Reshaping a minibinder against a TRASH domain-containing protein

An arginine stands out on one helix of the target, a TRASH domain-containing protein from Sulfolobaceae, offering a charged tip for polar bonds and a long stem for packing. The binder has 74 residues and forms two helices after an opening loop. All structures and outcomes here come from computed predictions, not from measurements.

Target sequence: MQDPVCKMEVENTTPYRINYRGITYYFCSKGCLDEFKKNLTKYVSPADLNKKIDVKIVYCRPCKYMDRALNLARDILSYFEEVNVELVQGDRGILDIYVNDELVFSRYIEKRFPESEEILKSIGQKLQLARQS

Starting binder: RRLRRRRRLNYSRRQLRQLKRIYMNLYYNLKEEYEEYYEKGKKKGKKYYEKAEEIKKEMDELMEDFEEFLEEYQ

This is the structural model for those sequences.
Amino acid sequence: MQDPVCKMEVENTTPYRINYRGITYYFCSKGCLDEFKKNLTKYVSPADLNKKIDVKIVYCRPCKYMDRALNLARDILSYFEEVNVELVQGDRGILDIYVNDELVFSRYIEKRFPESEEILKSIGQKLQLARQS
Amino acid sequence: RRLRRRRRLNYSRRQLRQLKRIYMNLYYNLKEEYEEYYEKGKKKGKKYYEKAEEIKKEMDELMEDFEEFLEEYQ
Repeated sequence: MQDPVCKMEVENTTPYRINYRGITYYFCSKGCLDEFKKNLTKYVSPADLNKKIDVKIVYCRPCKYMDRALNLARDILSYFEEVNVELVQGDRGILDIYVNDELVFSRYIEKRFPESEEILKSIGQKLQLARQS
Repeated sequence: RRLRRRRRLNYSRRQLRQLKRIYMNLYYNLKEEYEEYYEKGKKKGKKYYEKAEEIKKEMDELMEDFEEFLEEYQ
């Protein structure tokens, strides 16, 4: 992992890390972490700063839904460049998909697994609205 | 040649970076859990080592899936 502030290689075991919009950044020190937090525009690419959509997929790991979540993430990323995707481990049969903190699909509610096409459509509609604003 | 293929090639680089981030994040979360159960096995016995081995298998399967994915896009 490379510290985005000082450019030094760091181990993923560093206690100095922050998650920003689904991306985990690792730092060699508290000083670099603090500098990053103070000056996001200096260290986060304009593309990542200007992404309009955050997708979160919460998946039941004991249920073996990780493969389903990964397949969906790959499909989303193949179709959209302005979208961040985060996978979050859960349990008890969950498979929930959030777009900008709005629940757009839930296995509990729908009583089925999502089709990639319906999720891509939901994201595309929200992305179109975000571009207009 | 297709316009979509040229866009996928350029976008595939960015997607590979984003996908690598996702896979590595999942992997390191599993690794932390593996180490926790492995340490518990030292103190509390076989069932914790068995859980650690299940997690290790999960880690291996995750990396195999990632490697297979990379072959499809490169």

That arginine, Arg74, initially meets binder residues Leu19 and Tyr23 on the first helix and Asp65 and Phe69 on the second. Each variant replaces binder residues and is compared with the baseline, the best design so far.

Problem: What does Leu3→Phe + Ile55→Val do? Leu3, in the loop, has no steady target contact, and Ile55, on the second helix, only grazes target Arg61.

Solution: Predicted affinity increases, and this becomes the baseline. Phe3 has no steady partner in this model and Val55 still grazes Arg61, so neither explains the gain directly. The binder shifts, bringing its Gln18 against target Asn84 and Val85 and moving its Leu30 from target Arg61 to Met66, possibly a better fit.

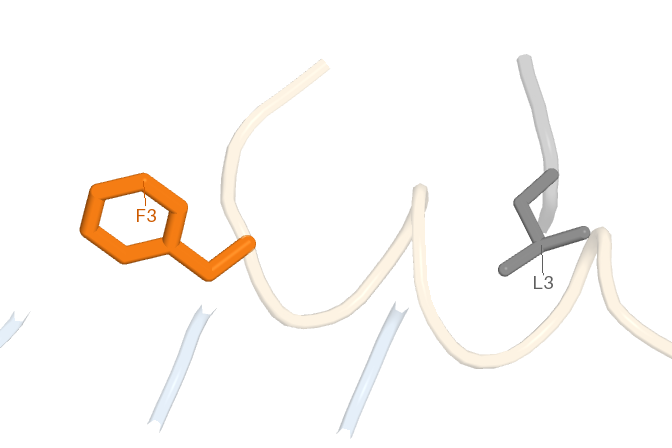
Leu3→Phe is shown with the old side chain gray and the new one orange; target residues, blue in close-ups, are too distant to appear here. Each close-up shows one of several predicted models, with close polar atoms joined by dashes; a bond that most other predictions lack is treated as absent in the text.

Problem: How does Asn10→Pro + Glu58→Arg fare? Loop residue Asn10 brushes target Ser78, while Glu58, on the second helix, forms a salt bridge with target Arg61.

Solution: It ranks far lower and is dropped. Pro10 still brushes Ser78, but Arg58 pairs with target Asp67, the pose shifts, and binder Glu54 loses target Lys64. Reversing a charge near two basic target residues is a plausible cause.

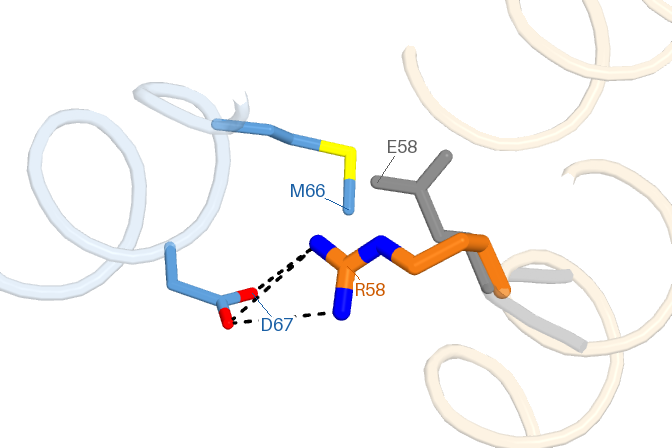
Glu58→Arg appears with target Met66 and Asp67.

Problem: What follows from Gln18→Tyr + Ile22→Phe on the first helix? Gln18 touches target Leu77 and Asn84 and hydrogen-bonds to the backbone of Val83 and Val85. Ile22 rests on target Val85 and Leu87.

Solution: Predicted affinity decreases sharply, so the baseline stays. Tyr18 reaches target Ile23, Lys51 and Asn84, and Phe22 adds Ala73 and Leu77, but the backbone bonds vanish and binder Tyr23 loses its bond to Arg74. The two rings may be too bulky for the earlier pose.

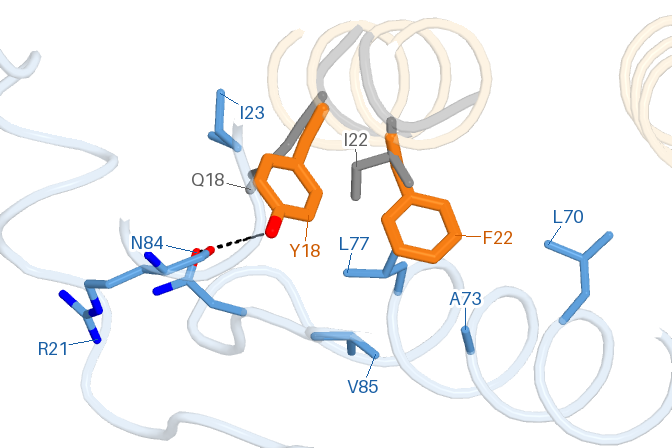
Gln18→Tyr + Ile22→Phe is shown among target residues including Ile23, Ala73, Leu77, Asn84 and Val85.

Problem: Where does Glu33→Asp + Glu54→Arg rank? These glutamates, one on each helix, pair with target Arg61 and Lys64 respectively.

Solution: It ranks lower and is set aside. Asp33 keeps the salt bridge without the packing, and Arg54 finds no steady partner, probably because a positive side chain cannot pair with lysine.

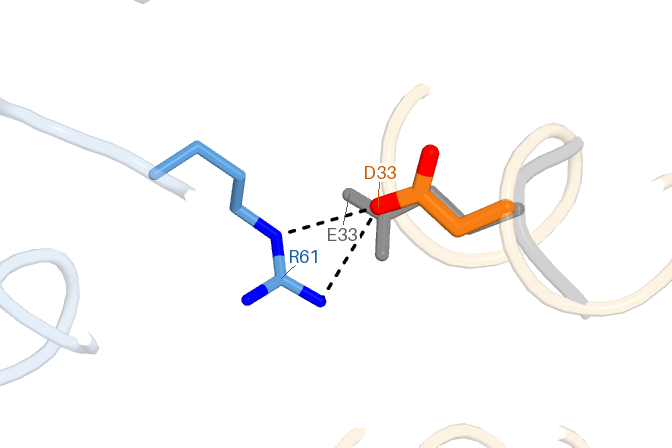
Glu33→Asp is drawn beside target Arg61.

Problem: What about Arg8→Met + Val55→Phe? Arg8, in the loop, lightly touches target Ser78, as Val55 does Arg61.

Solution: The pair is expected to hurt and is not kept. Met8 makes no steady contact. Phe55 lies against Arg61, while binder Glu33 and Glu54 lose their salt bridges, suggesting that the ring disturbs this charged patch.

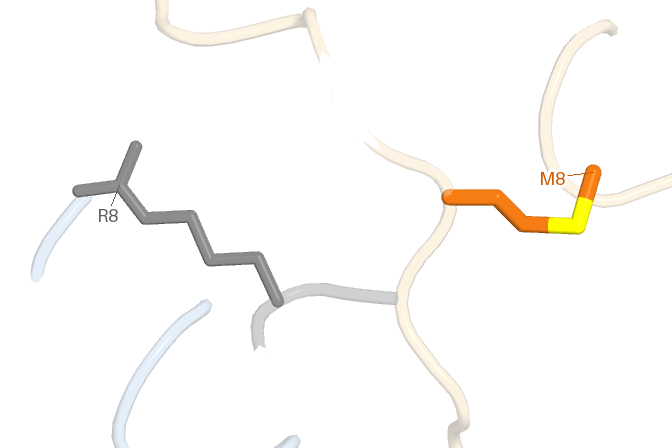
Arg8→Met is shown with no target residue near enough to draw.

Problem: What happens with Leu9→Met + Gln15→Asn? Loop residue Leu9 has no steady partner. Gln15, on the first helix, touches target Leu77 and Glu81 and bonds to the backbone of Phe80. Before that variant comes Ile22→Met + Glu33→Gly, replacing residues that contact target Val85 and Leu87, and Arg61, respectively. How does this earlier pair fare?

Solution: With Ile22→Met + Glu33→Gly, predicted affinity decreases and the baseline holds. In a shifted pose, Met22 touches target Leu70, Ala73, Leu77 and Leu87, while Gly33 has no steady contact. Glycine removes a salt bridge and may loosen the helix, though either replacement could be responsible.

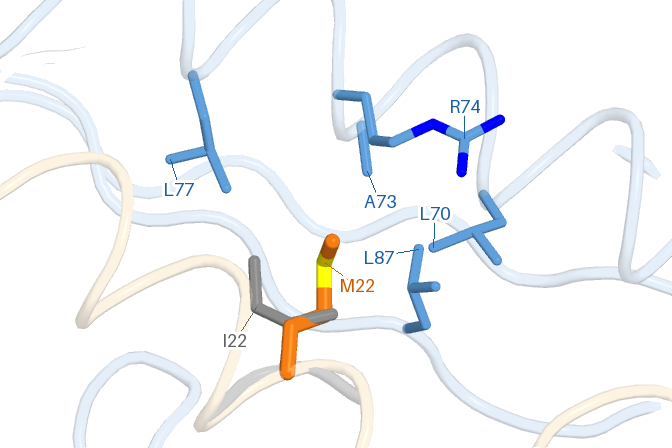
Ile22→Met appears with target Leu70, Ala73, Arg74, Leu77 and Leu87.

Problem: And Leu9→Met + Gln15→Asn, which alters the loop and shortens the amide beside target Leu77?

Solution: It ranks higher and becomes the baseline. Met9 settles against target Ser78, and Asn15 hydrogen-bonds to the backbone of Leu77, Phe80 and Glu81. The shorter amide seems suited to this end of the target helix, although Met9 may share the credit.

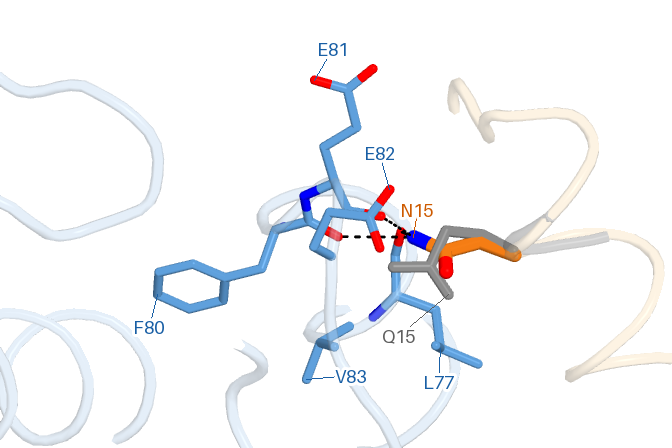
Gln15→Asn is shown with target Leu77, Phe80, Glu81, Glu82 and Val83.

Problem: How does Leu19→Phe + Glu54→Asp compare? Leu19 lies against target Arg74 and Leu77, and Glu54 pairs with Lys64.

Solution: This variant ranks lower and is discarded. Phe19 adds target Ala73, but binder Ile22 loses Leu87, and binder Phe3 loses the contacts it has by now made with target Asp67 and Leu70. Asp54 has no steady partner. Crowding by the ring and the shorter reach of aspartate may both matter.

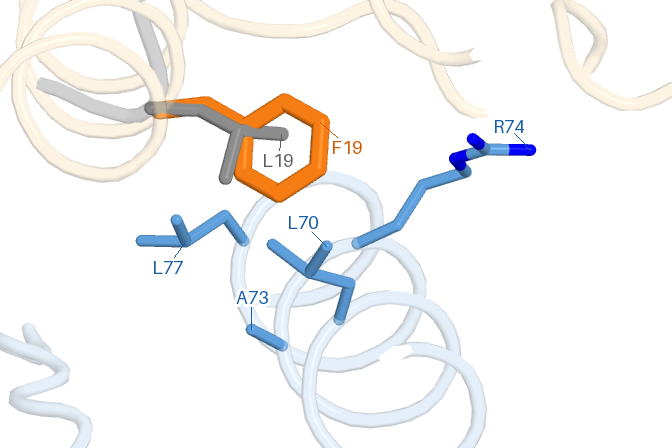
Leu19→Phe is drawn with target Leu70, Ala73, Arg74 and Leu77.

Problem: What does Arg14→His + Leu16→Ile do on the first helix? Arg14 pairs with target Glu82 and bonds to Val83 and Asn84, while sitting near the like charge of Lys52. Leu16 has no steady target contact.

Solution: The pair is expected to help, and both replacements carry forward. His14 only skims target Ala47, Ile16 stays free of the target, and binder Ser12 gains a hydrogen bond to target Glu81. Relief of charge repulsion may contribute, but the contacts do not fully explain the gain.

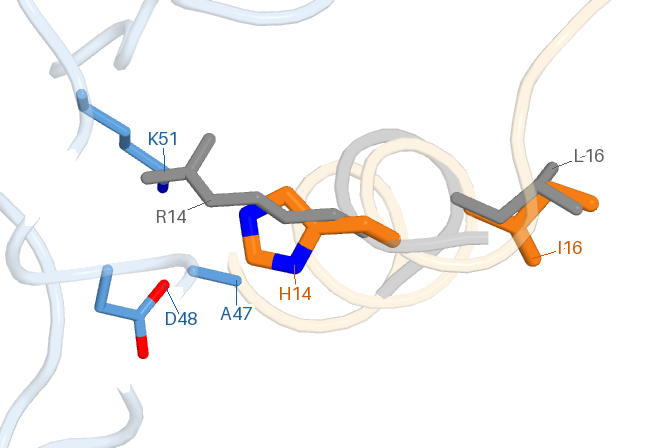
Arg14→His + Leu16→Ile appears with target Ala47, Asp48 and Lys51.

Problem: What comes of His14→Arg + Asn15→Gln, restoring two starting residues? His14 skims target Ala47, and Asn15 bonds to the backbone of Leu77 and Phe80.

Solution: Predicted affinity decreases, leaving the baseline unchanged. Arg14 has no steady partner, and Gln15 touches target Glu81 without those backbone bonds. This again suggests that asparagine fits better, though its effect is not isolated.

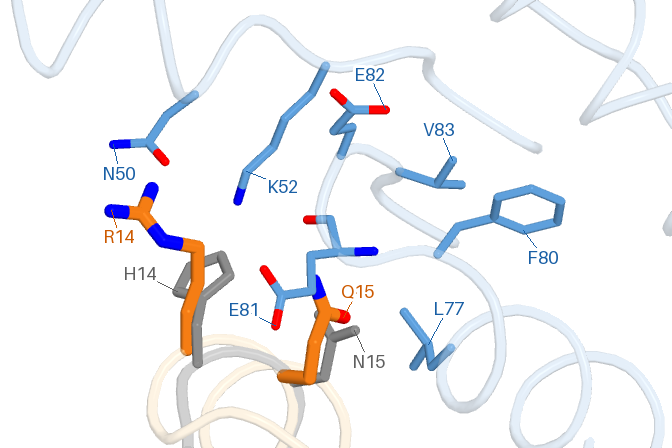
His14→Arg + Asn15→Gln is shown with target residues including Lys52, Leu77, Phe80 and Glu81.

Problem: How does Phe3→Leu + Arg6→Gln fare in the loop? Phe3 covers target Asp67 and Leu70. Arg6 bonds to target Asn71 and lies along Arg74 despite their like charges.

Solution: It ranks lower and is left behind. Neither new side chain holds a steady contact, so the ring and the long arginine may help tether the loop to the target helix.

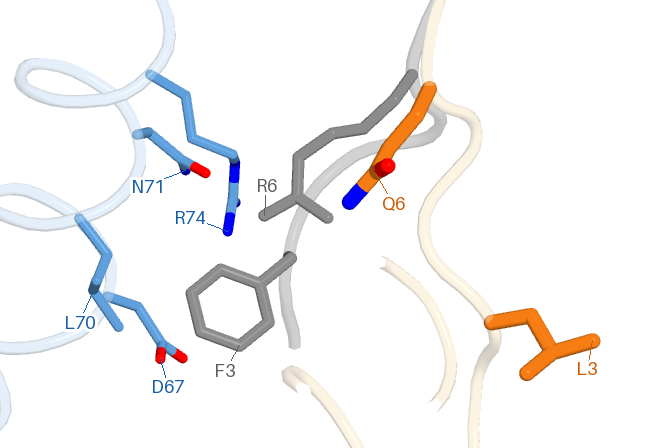
Phe3→Leu + Arg6→Gln is drawn with target Asp67, Leu70, Asn71 and Arg74.

Problem: What about Phe3→Met + Glu54→Pro? The old residues contact target Asp67 and Leu70, and Lys64, respectively.

Solution: These replacements are expected to hurt, and neither is kept. Both positions lose their contacts, and binder Glu58 also parts from Lys64. Methionine may be a poor substitute for a flat ring, while proline removes a charge and could distort the second helix.

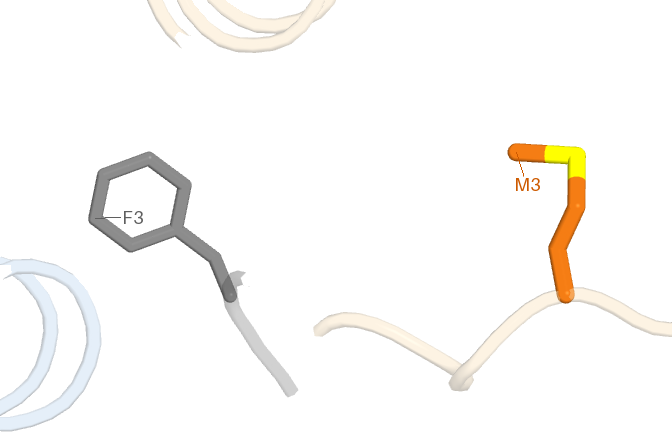
Phe3→Met appears with no target residue close enough to show.

Problem: Where does Leu19→Asn + Leu26→Asn rank? On the first helix, Leu19 touches target Arg74 and Leu77, and Leu26 sits among Met66, Leu70 and Leu87.

Solution: It ranks far lower, and the baseline stands. The binder cannot be placed reliably, so there are no new contacts to read. Small polar amides probably cannot supply the hydrophobic packing at the centre of the interface.

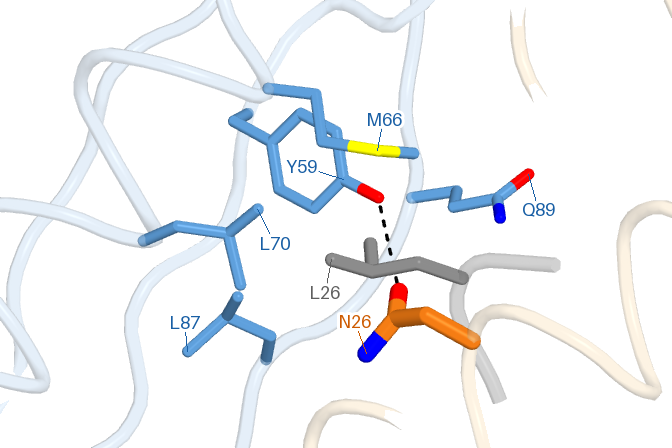
Leu26→Asn is shown with target Tyr59, Met66, Leu70, Leu87 and Gln89.

Problem: What follows from Leu19→Phe + Glu58→Gly? Leu19 rests on target Arg74 and Leu77, and Glu58 pairs with both Arg61 and Lys64.

Solution: Predicted affinity decreases greatly, and the variant is dropped. Phe19 keeps the same partners, but Gly58 loses both salt bridges and binder Tyr11 loses packing and a backbone bond to Arg74. The missing acid is a likely cause, perhaps compounded by the ring.

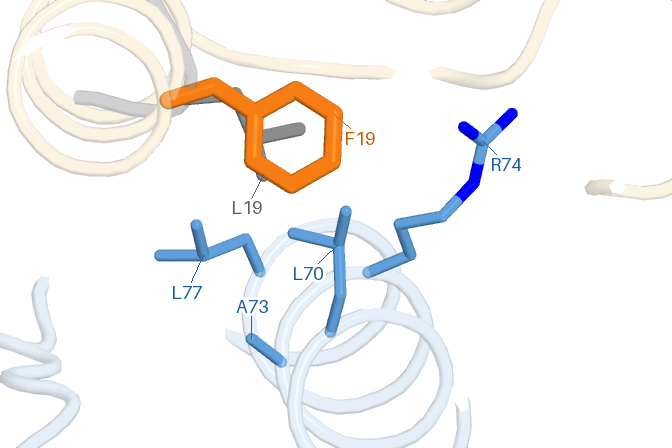
Leu19→Phe appears beside target Leu70, Ala73, Arg74 and Leu77.

Problem: What does Tyr11→Asp + Arg21→Ile do? Tyr11, in the loop, hydrogen-bonds to target Arg74 and lies across it, Leu77 and Ser78. Binder Arg21, on the first helix, touches target Ile23.

Solution: The variant ranks lower and is not adopted. Ile21 still touches Ile23, whereas Asp11 has no steady contact, which points to the lost tyrosine as the likelier cause.

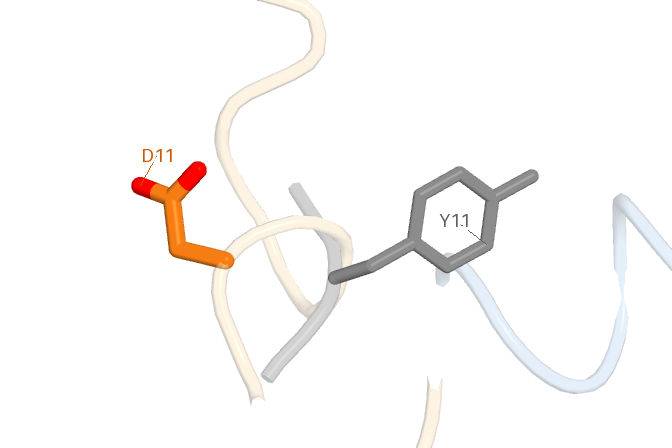
Tyr11→Asp is shown with no target residue in drawing range.

Problem: How does Asn15→Arg + Glu58→Asp compare? Asn15 bonds to the backbone of target Leu77 and Phe80, and Glu58 bridges Arg61 and Lys64.

Solution: It is expected to hurt badly, so the baseline remains. Arg15 pairs with target Glu81 and keeps the Leu77 bond but loses Phe80, Asp58 reaches only Arg61, and binder Tyr11 loses packing against Arg74 and Leu77. Side-chain length may matter at both positions.

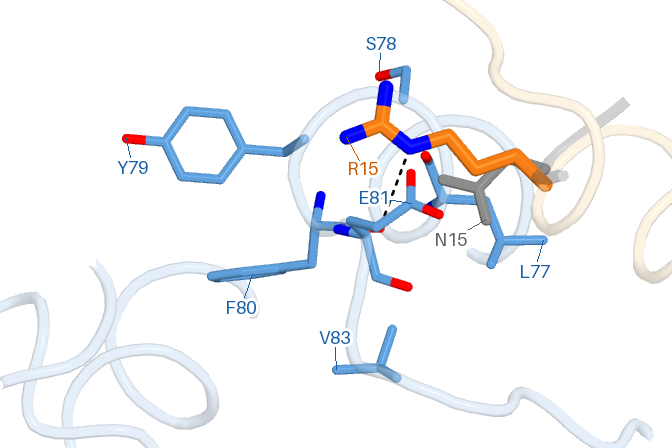
Asn15→Arg is drawn with target Leu77, Ser78, Tyr79, Phe80, Glu81 and Val83.

The best design overall carries Leu3→Phe + Leu9→Met + Arg14→His + Gln15→Asn + Leu16→Ile + Ile55→Val. It ranks far higher than the start, and its interface is predicted with confidence.

Final binder: RRFRRRRRMNYSRHNIRQLKRIYMNLYYNLKEEYEEYYEKGKKKGKKYYEKAEEVKKEMDELMEDFEEFLEEYQ

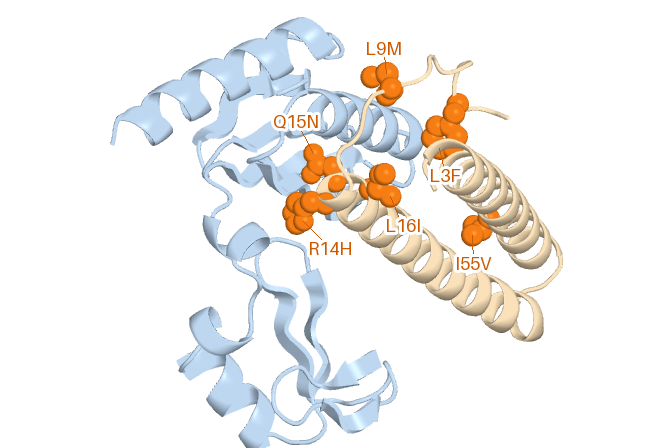
The final complex shows the target in pale blue and the binder in pale orange, with side chains that differ from the start as orange spheres.

What does this target want? Since replacements always come in pairs, preferences at single positions are inferences. The predictions favor aliphatic binder residues Leu19, Ile22 and Leu26 against target Met66, Leu70, Leu77 and Leu87, with the amides Asn15 and Gln18 bonding to the target backbone alongside. Binder Tyr11, Tyr23, Asp65 and Phe69 surround target Arg74, while Phe3, Arg6 and Met9 lay the loop along the same helix. Glutamates at binder positions 33, 54 and 58 supply the charge and reach for target Arg61 and Lys64.

The predictions disfavor added rings at binder positions 18, 19, 22 and 55, polar residues in place of the central leucines, longer side chains at 15, loss of the rings at 3 and 11, and shortening, removing or reversing the three acidic side chains.